# Reshaping a minibinder for a Corallococcus MarR family regulator

Target, a MarR family transcriptional regulator from Corallococcus: MAVSKSMVGLTAGLLVGGHKAARLLEVELEATGLSAGEAVLLSVLAAGPMTMTGVMSALHIGASTATSLVSRLEKHGYVRRSRNPEDGRSLLVAITGSGEVQCKAAEAAFTRLDAKLAEAGRDAVRGHHALMKRLNDLS

Starting binder, 68 residues: MEEEEAKKIADFLYKLIRSVPIKYRRKYARNVDRVILVKFGFPLKEDATFRKYYELVEKKIAEEAAEQ

A model of the two together, with the target as the first chain:
Amino acid sequence: MAVSKSMVGLTAGLLVGGHKAARLLEVELEATGLSAGEAVLLSVLAAGPMTMTGVMSALHIGASTATSLVSRLEKHGYVRRSRNPEDGRSLLVAITGSGEVQCKAAEAAFTRLDAKLAEAGRDAVRGHHALMKRLNDLS
Amino acid sequence: MEEEEAKKIADFLYKLIRSVPIKYRRKYARNVDRVILVKFGFPLKEDATFRKYYELVEKKIAEEAAEQ
């Protein structure tokens, strides 16, 4: 299939769409004070602790972004960093009790925004999942 | 999903779980849904092919914890 001018916008649209989604999520998160990135990080840390490399990999972000997000959450008492007792060369990031409370609020914000986005219809959601799968394959 | 894809995702999760101290790994292995949604961007929990390979990961994590 030949790429049309409208199809050239897929990548730019995903990049700008990510910013739009983050701003919409932050409206839902307003009572928490969390940024979109912080909310996503808390969400994955609710599963269990992670190394900094694990954070970078799970969120597909660079070291400086990961460090910034972790530092801000730690300043608010939502996460703690410690040495990994089984590998002193790595740091562990773990959610705290107050972080878990914030995570529950963040999950509610995700749910509200996801419901609004899903109003675009099942085909739109399936198309989104197909593009994510393609991105995962290329990554 | 395809067998090779499911295996790659399960292998990623195994490595992620093993990167943390052993006392966390059993609980972590049972709670990876959030990591899956964030990292891969779609729900995998009910995919039969994924469950096939991920159950092997859960078993291996449990066996490794019992050896300590």

The site centers on a largely nonpolar stretch of the target, including V40, V44, A47, P49, M50 and A58, with S57 offering hydrogen bonds. The binder also reaches the target's N84 to E86 loop and a helix bearing H129, K133 and N136.

All structures and effects on binding here are computed, and none has been tested experimentally. Each mutant is built on the best design so far, called the template, and compared with it.

## K39->Q and F42->Y

Is the mutant with K39->Q and F42->Y a downgrade from the template?

Result: Yes, a predicted downgrade. In the binder's third helix, K39 hydrogen bonds to the backbone of target S57 and lies against S57 and A58. Glutamine keeps only the A58 contact. Tyrosine at loop position 42 adds target M132, apparently too little to compensate.

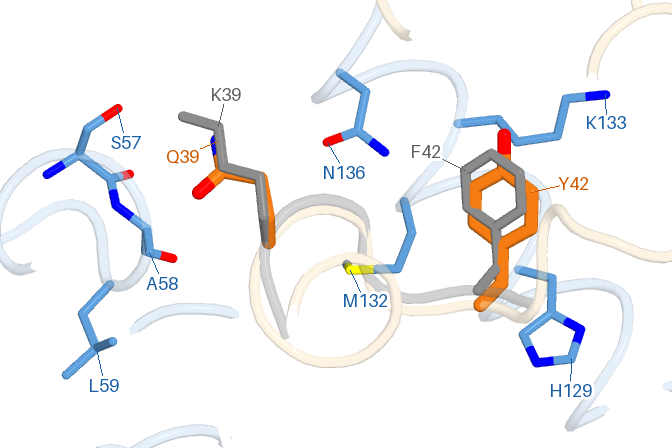
K39->Q and F42->Y near target S57, A58, H129, M132 and K133, with old side chains gray, new ones orange and target residues blue. The close-ups each come from a single predicted structure, whose polar contacts are dashed; a bond that most other predictions lack is treated as absent in the text.

## K39->I and F42->Q

Does pairing K39->I with F42->Q help, hurt or make no difference?

Result: It hurts predicted binding. Isoleucine's side chain cannot hydrogen bond to target S57, and glutamine at 42 keeps target K133 but loses H129. Either loss could be responsible.

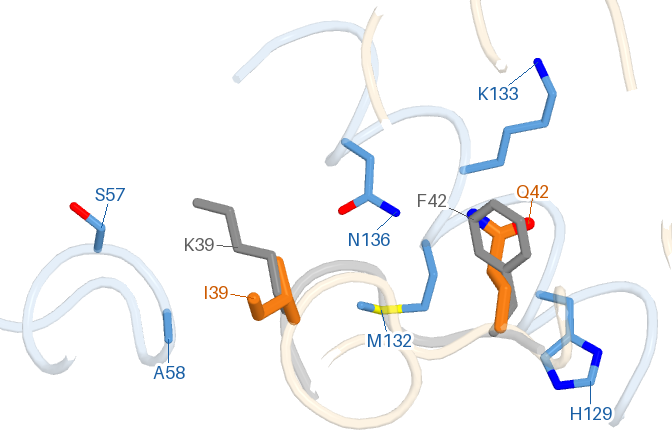
K39->I and F42->Q beside target S57, A58, H129 and K133.

## R34->K

Does binding rise after R34->K?

Result: No, predicted binding stays flat, and the template keeps arginine. Lysine preserves this third-helix position's salt bridge to target E107 while shifting from S43 toward A46 and A47. Either positive side chain seems to serve.

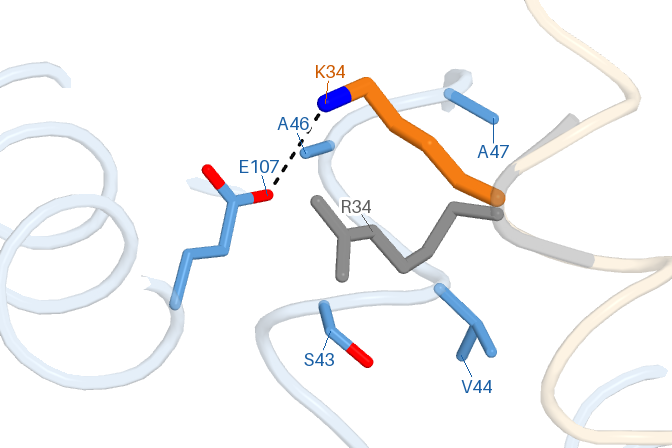
R34->K with target S43, A46, A47 and E107.

## F12->W and K27->R

Could F12->W with K27->R cost the binder some of its grip?

Result: No, the modeled grip tightens, and both replacements enter the template. In the first helix, F12 simply rests against target S57. Tryptophan, with its larger ring system and NH group, adds a hydrogen bond to S57 and reaches A58. Neither residue at binder position 27 holds a stable target contact here, so tryptophan is the likelier contributor, though it is not tested alone.

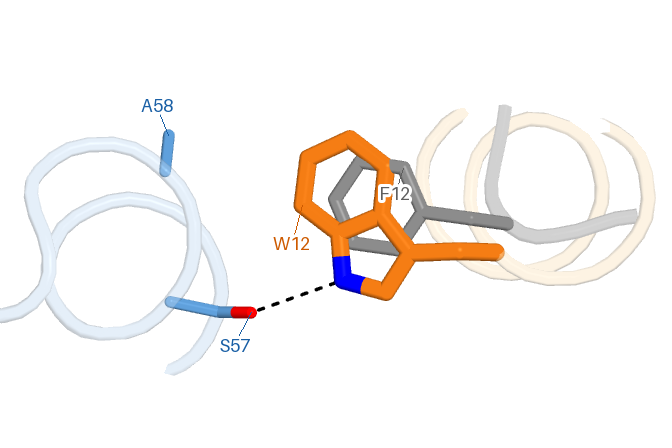
F12->W beside target S57 and A58.

## E5->I and V35->A

Should E5->I with V35->A count as a step down?

Result: Yes, a computed step down. Isoleucine in the first helix removes a negative charge near target D137 and nestles against that residue, which looks favorable. In the third helix, however, alanine only grazes target V44, where valine meets both V44 and M50. Losing that nonpolar contact probably outweighs any electrostatic relief.

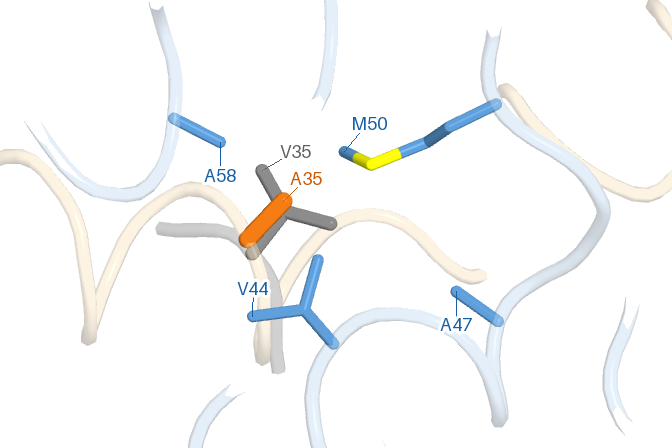
V35->A among target V44, A47, M50 and A58.

## V20->R and F40->Y

How does V20->R with F40->Y rate: helpful, harmful or neutral?

Result: Very harmful in the prediction. The mutant cannot be placed reliably on the target, so its contacts are unknown. In the template, loop residue V20 sits against target P49 and L92, and F40 against target N136. A long, charged arginine plausibly fits poorly in valine's nonpolar spot, but tyrosine may share the blame.

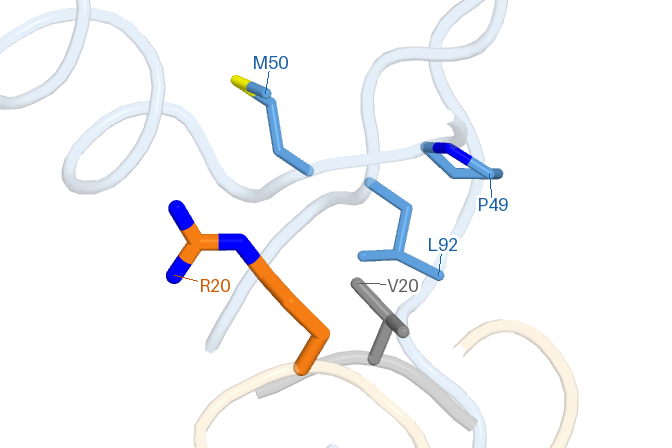
V20->R with target P49, M50 and L92.

## Y28->W and F40->H

Does binding increase with Y28->W and F40->H?

Result: No, it is predicted to fall. Tryptophan in the second helix extends tyrosine's coverage of target A47 and G48 to P49 and M50, and histidine adds a hydrogen bond to target N136. Meanwhile, binder V35 loses target M50, and binder K39 stops lying against target S57. The new contacts may come at the expense of more useful ones.

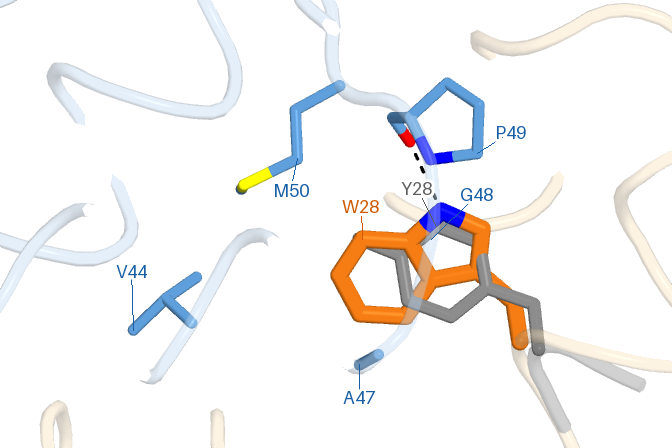
Y28->W along target A47, G48, P49 and M50.

## V38->L

Might V38->L weaken the binder's hold?

Result: Yes, the modeled hold loosens sharply. Both side chains touch target V40 and V44 from the third helix, so the local contacts do not explain the drop. Leucine's extra reach may nudge the binder out of place, consistent with binder Y28 losing its hydrogen bond to the backbone of target P49.

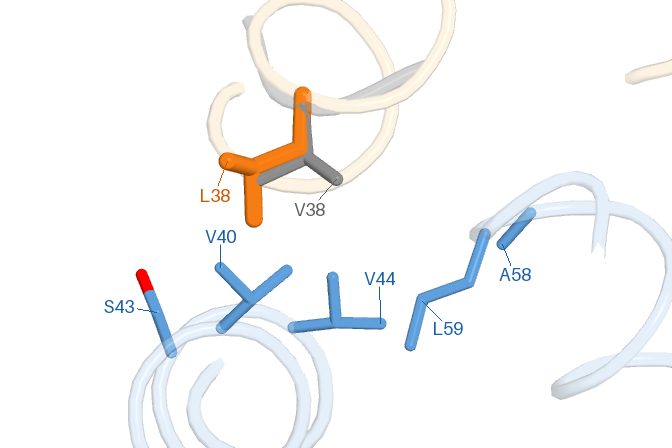
V38->L near target V40, S43 and V44.

## F40->H

Is F40->H on its own a downgrade?

Result: Yes, the prediction marks it as one. This third-helix position keeps its backbone hydrogen bond and its packing with target N136, but neighboring binder K39 no longer rests on target S57. The larger, less polar phenylalanine may seat the end of the helix better.

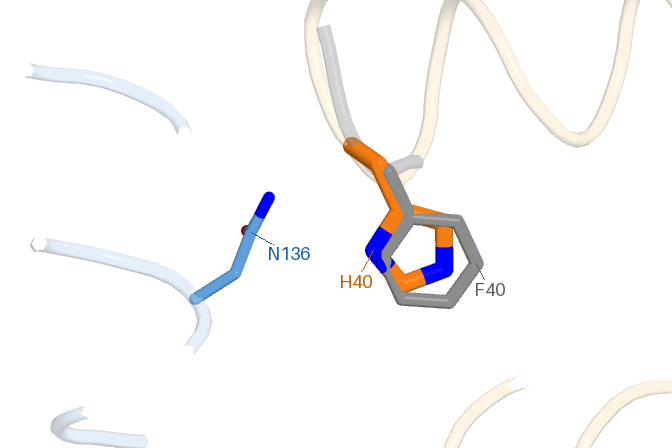
F40->H beside target N136.

## F42->L

Is F42->L a help, a hindrance or neither?

Result: A predicted help, and leucine joins the template. It touches the same target residues as phenylalanine, H129 and K133, so the contacts offer no clear explanation. A smaller nonpolar side chain may simply settle more easily against this target helix.

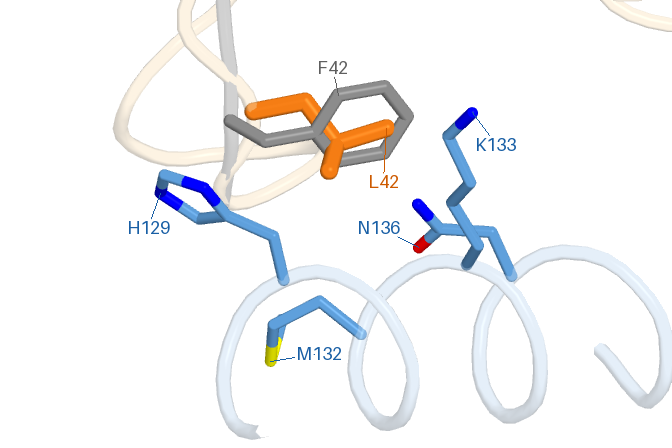
F42->L with target H129, M132 and K133.

## L42->P

Does L42->P raise affinity?

Result: No, computed affinity falls steeply. Proline keeps target H129 but loses K133, and farther away, binder V20 and V35 lose target P49 and V44, respectively. Proline's ring restricts the backbone, so it may distort the loop as well as shorten its reach.

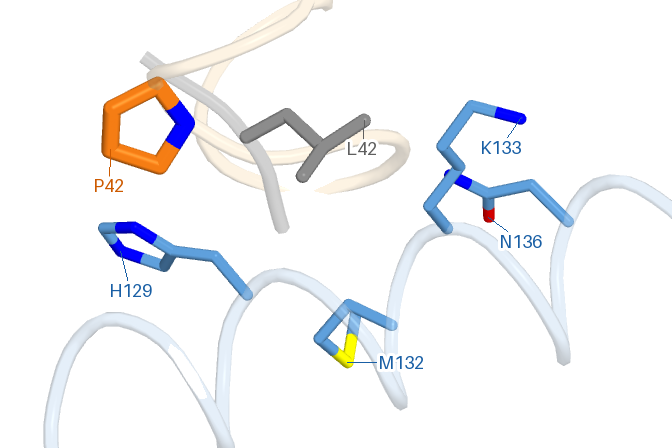
L42->P with target H129, M132 and K133.

## R25->G and R34->M

Could R25->G with R34->M loosen the grip?

Result: Yes, the expected grip is far weaker, and no trustworthy bound arrangement emerges. The replacements remove R25's salt bridge to target E86 and the arginine lying against target S43. Glycine may also destabilize the binder's second helix, but these effects cannot be separated.

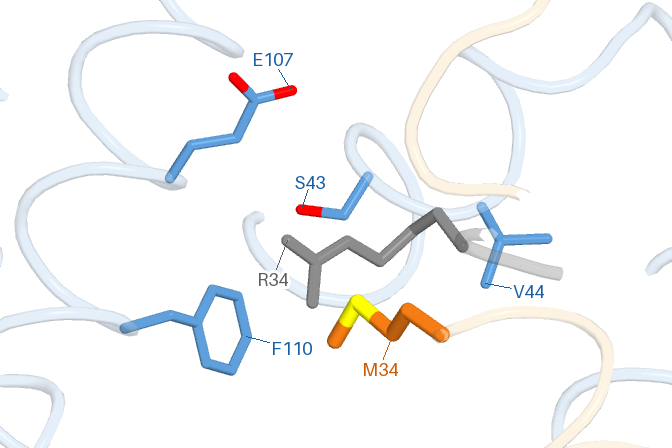
R34->M near target S43, V44 and E107.

## Y28->I

Would Y28->I be a step back from the template?

Result: No, essentially a lateral move in the prediction, so the template is unchanged. Isoleucine gives up target A47 and the hydrogen bond to the backbone of P49, but lies against G48 and P49. Nonpolar contact seems an adequate substitute.

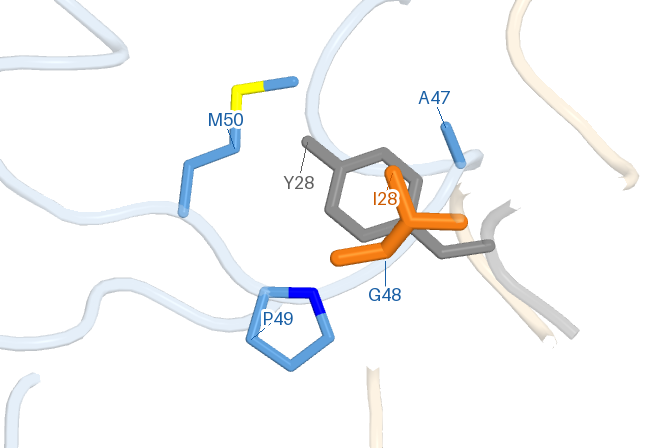
Y28->I beside target A47, G48 and P49.

## K39->R

Does K39->R help, hurt or leave things level?

Result: Modeled binding stays level, and lysine remains. Arginine loses some packing but preserves the hydrogen bond to the backbone of target S57. The glutamine and isoleucine mutants both lack that bond, which suggests a long, positive donor suits this position.

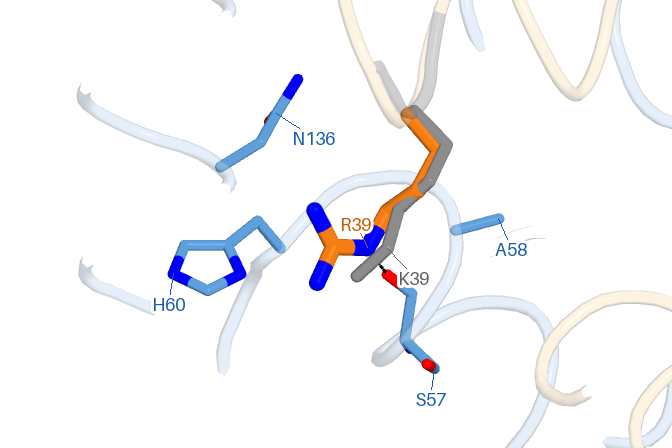
K39->R near target S57, A58 and H60.

## Y28->I and V35->I

Does binding rise when Y28->I comes with V35->I?

Result: Yes, predicted binding rises, and both are carried forward. Binder I28 covers target A47, G48 and P49, while binder I35 keeps valine's partners, target V44 and M50. Because Y28->I alone is neutral, the gain points to I35, at least in this pairing. It retains valine's branching next to the backbone, and its extra carbon may fill the space better.

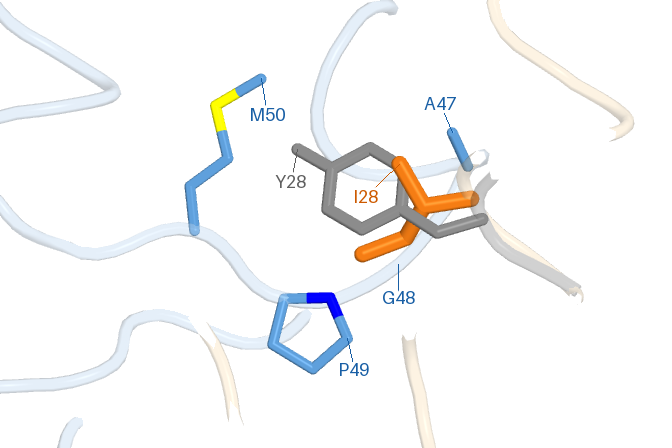
Y28->I with target A47, G48, P49 and M50.

## Y24->V and I35->L

Could Y24->V with I35->L cost the binder some hold?

Result: Yes, the computed hold weakens greatly. Second-helix Y24 leans on target P49, and binder I35 on target V44 and M50, but neither replacement maintains contact with the target. Valine may be too short and leucine awkwardly branched, though neither is tested separately.

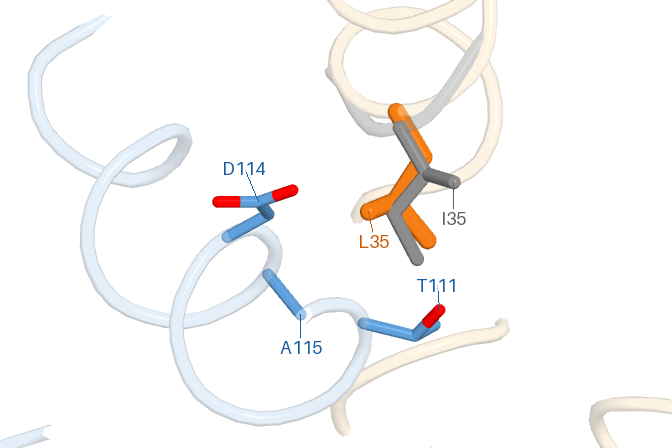
I35->L, with the old binder laid onto the new pose, near target T111, D114 and A115.

## L16->Y and F40->S

Does L16->Y with F40->S amount to a downgrade?

Result: Yes, a modeled downgrade. In the first helix, tyrosine trades target G54 for M50 and a hydrogen bond to the backbone of P49. Serine keeps the backbone hydrogen bond to target N136 but loses phenylalanine's packing. Binder P21 and I22 also lose contacts with target N84 and E86, so the cost may be spread across the interface.

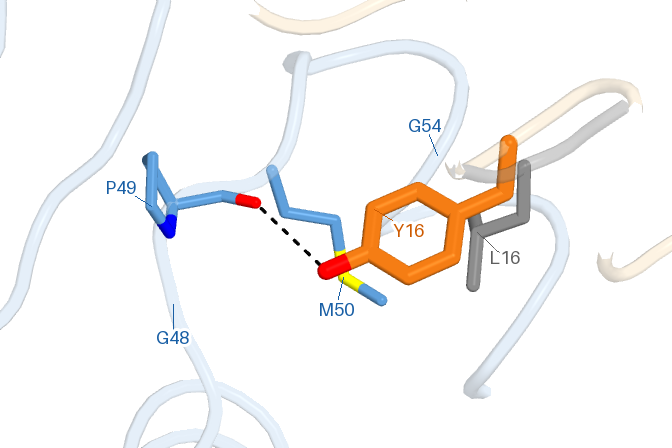
L16->Y among target P49, M50 and G54.

## V38->L on the updated template

With binder I28, I35 and L42 in place, is V38->L helpful, harmful or neutral?

Result: Strongly harmful to predicted binding. Leucine still meets target V40 and V44, but binder I28, I35 and K39 lose their packing against target A47, V44 and S57, respectively. A large drop on two templates suggests there is little spare room here.

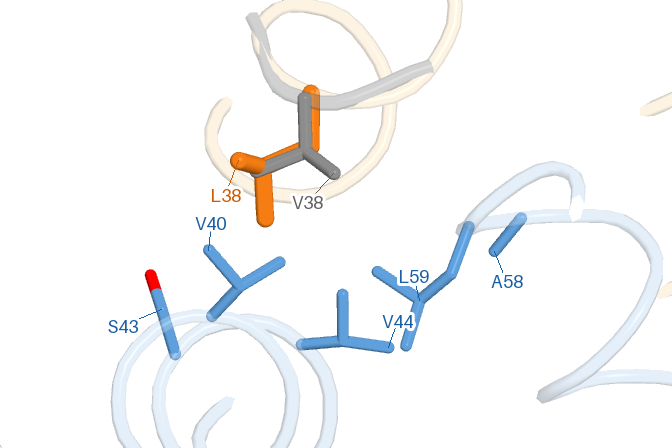
V38->L near target V40, V44, A58 and L59.

## What this target wants from a binder

The best design overall: MEEEEAKKIADWLYKLIRSVPIKYRRRIARNVDRIILVKFGLPLKEDATFRKYYELVEKKIAEEAAEQ

It carries F12->W, K27->R, Y28->I, V35->I and F42->L, and is predicted to bind far better than the start, with a confidently modeled interface. In this complex, binder R27 hydrogen bonds to the backbones of target A46 and A47.

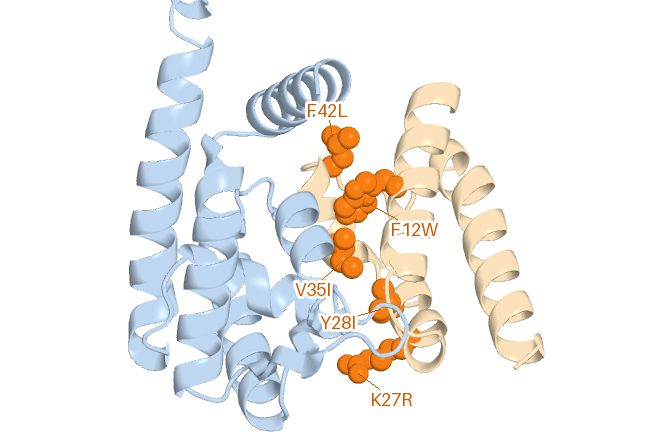
The whole final complex, with the target pale blue, the binder pale orange and side chains that differ from the start as orange spheres.

The predictions favor closely fitted nonpolar side chains over target V40, V44 and M50: valine at binder position 38 and isoleucine at 35, accompanied by isoleucine at 28. Around target S57, they favor hydrogen bond donors that also pack, namely tryptophan at binder position 12 (tested together with R27) and lysine or arginine at 39. Along the target helix from H129 to N136, they prefer the binder's F40 and L42.

Binder V20, Y24 and R25, which meet target L92, P49 and E86 respectively, look worth keeping, although that evidence comes from paired replacements. The clearest things to avoid in the binder are leucine at 38, proline at 42 and, less severely, histidine at 40. Extra contacts alone do not guarantee better predicted binding, so each side chain is best judged along with its effect on its neighbors.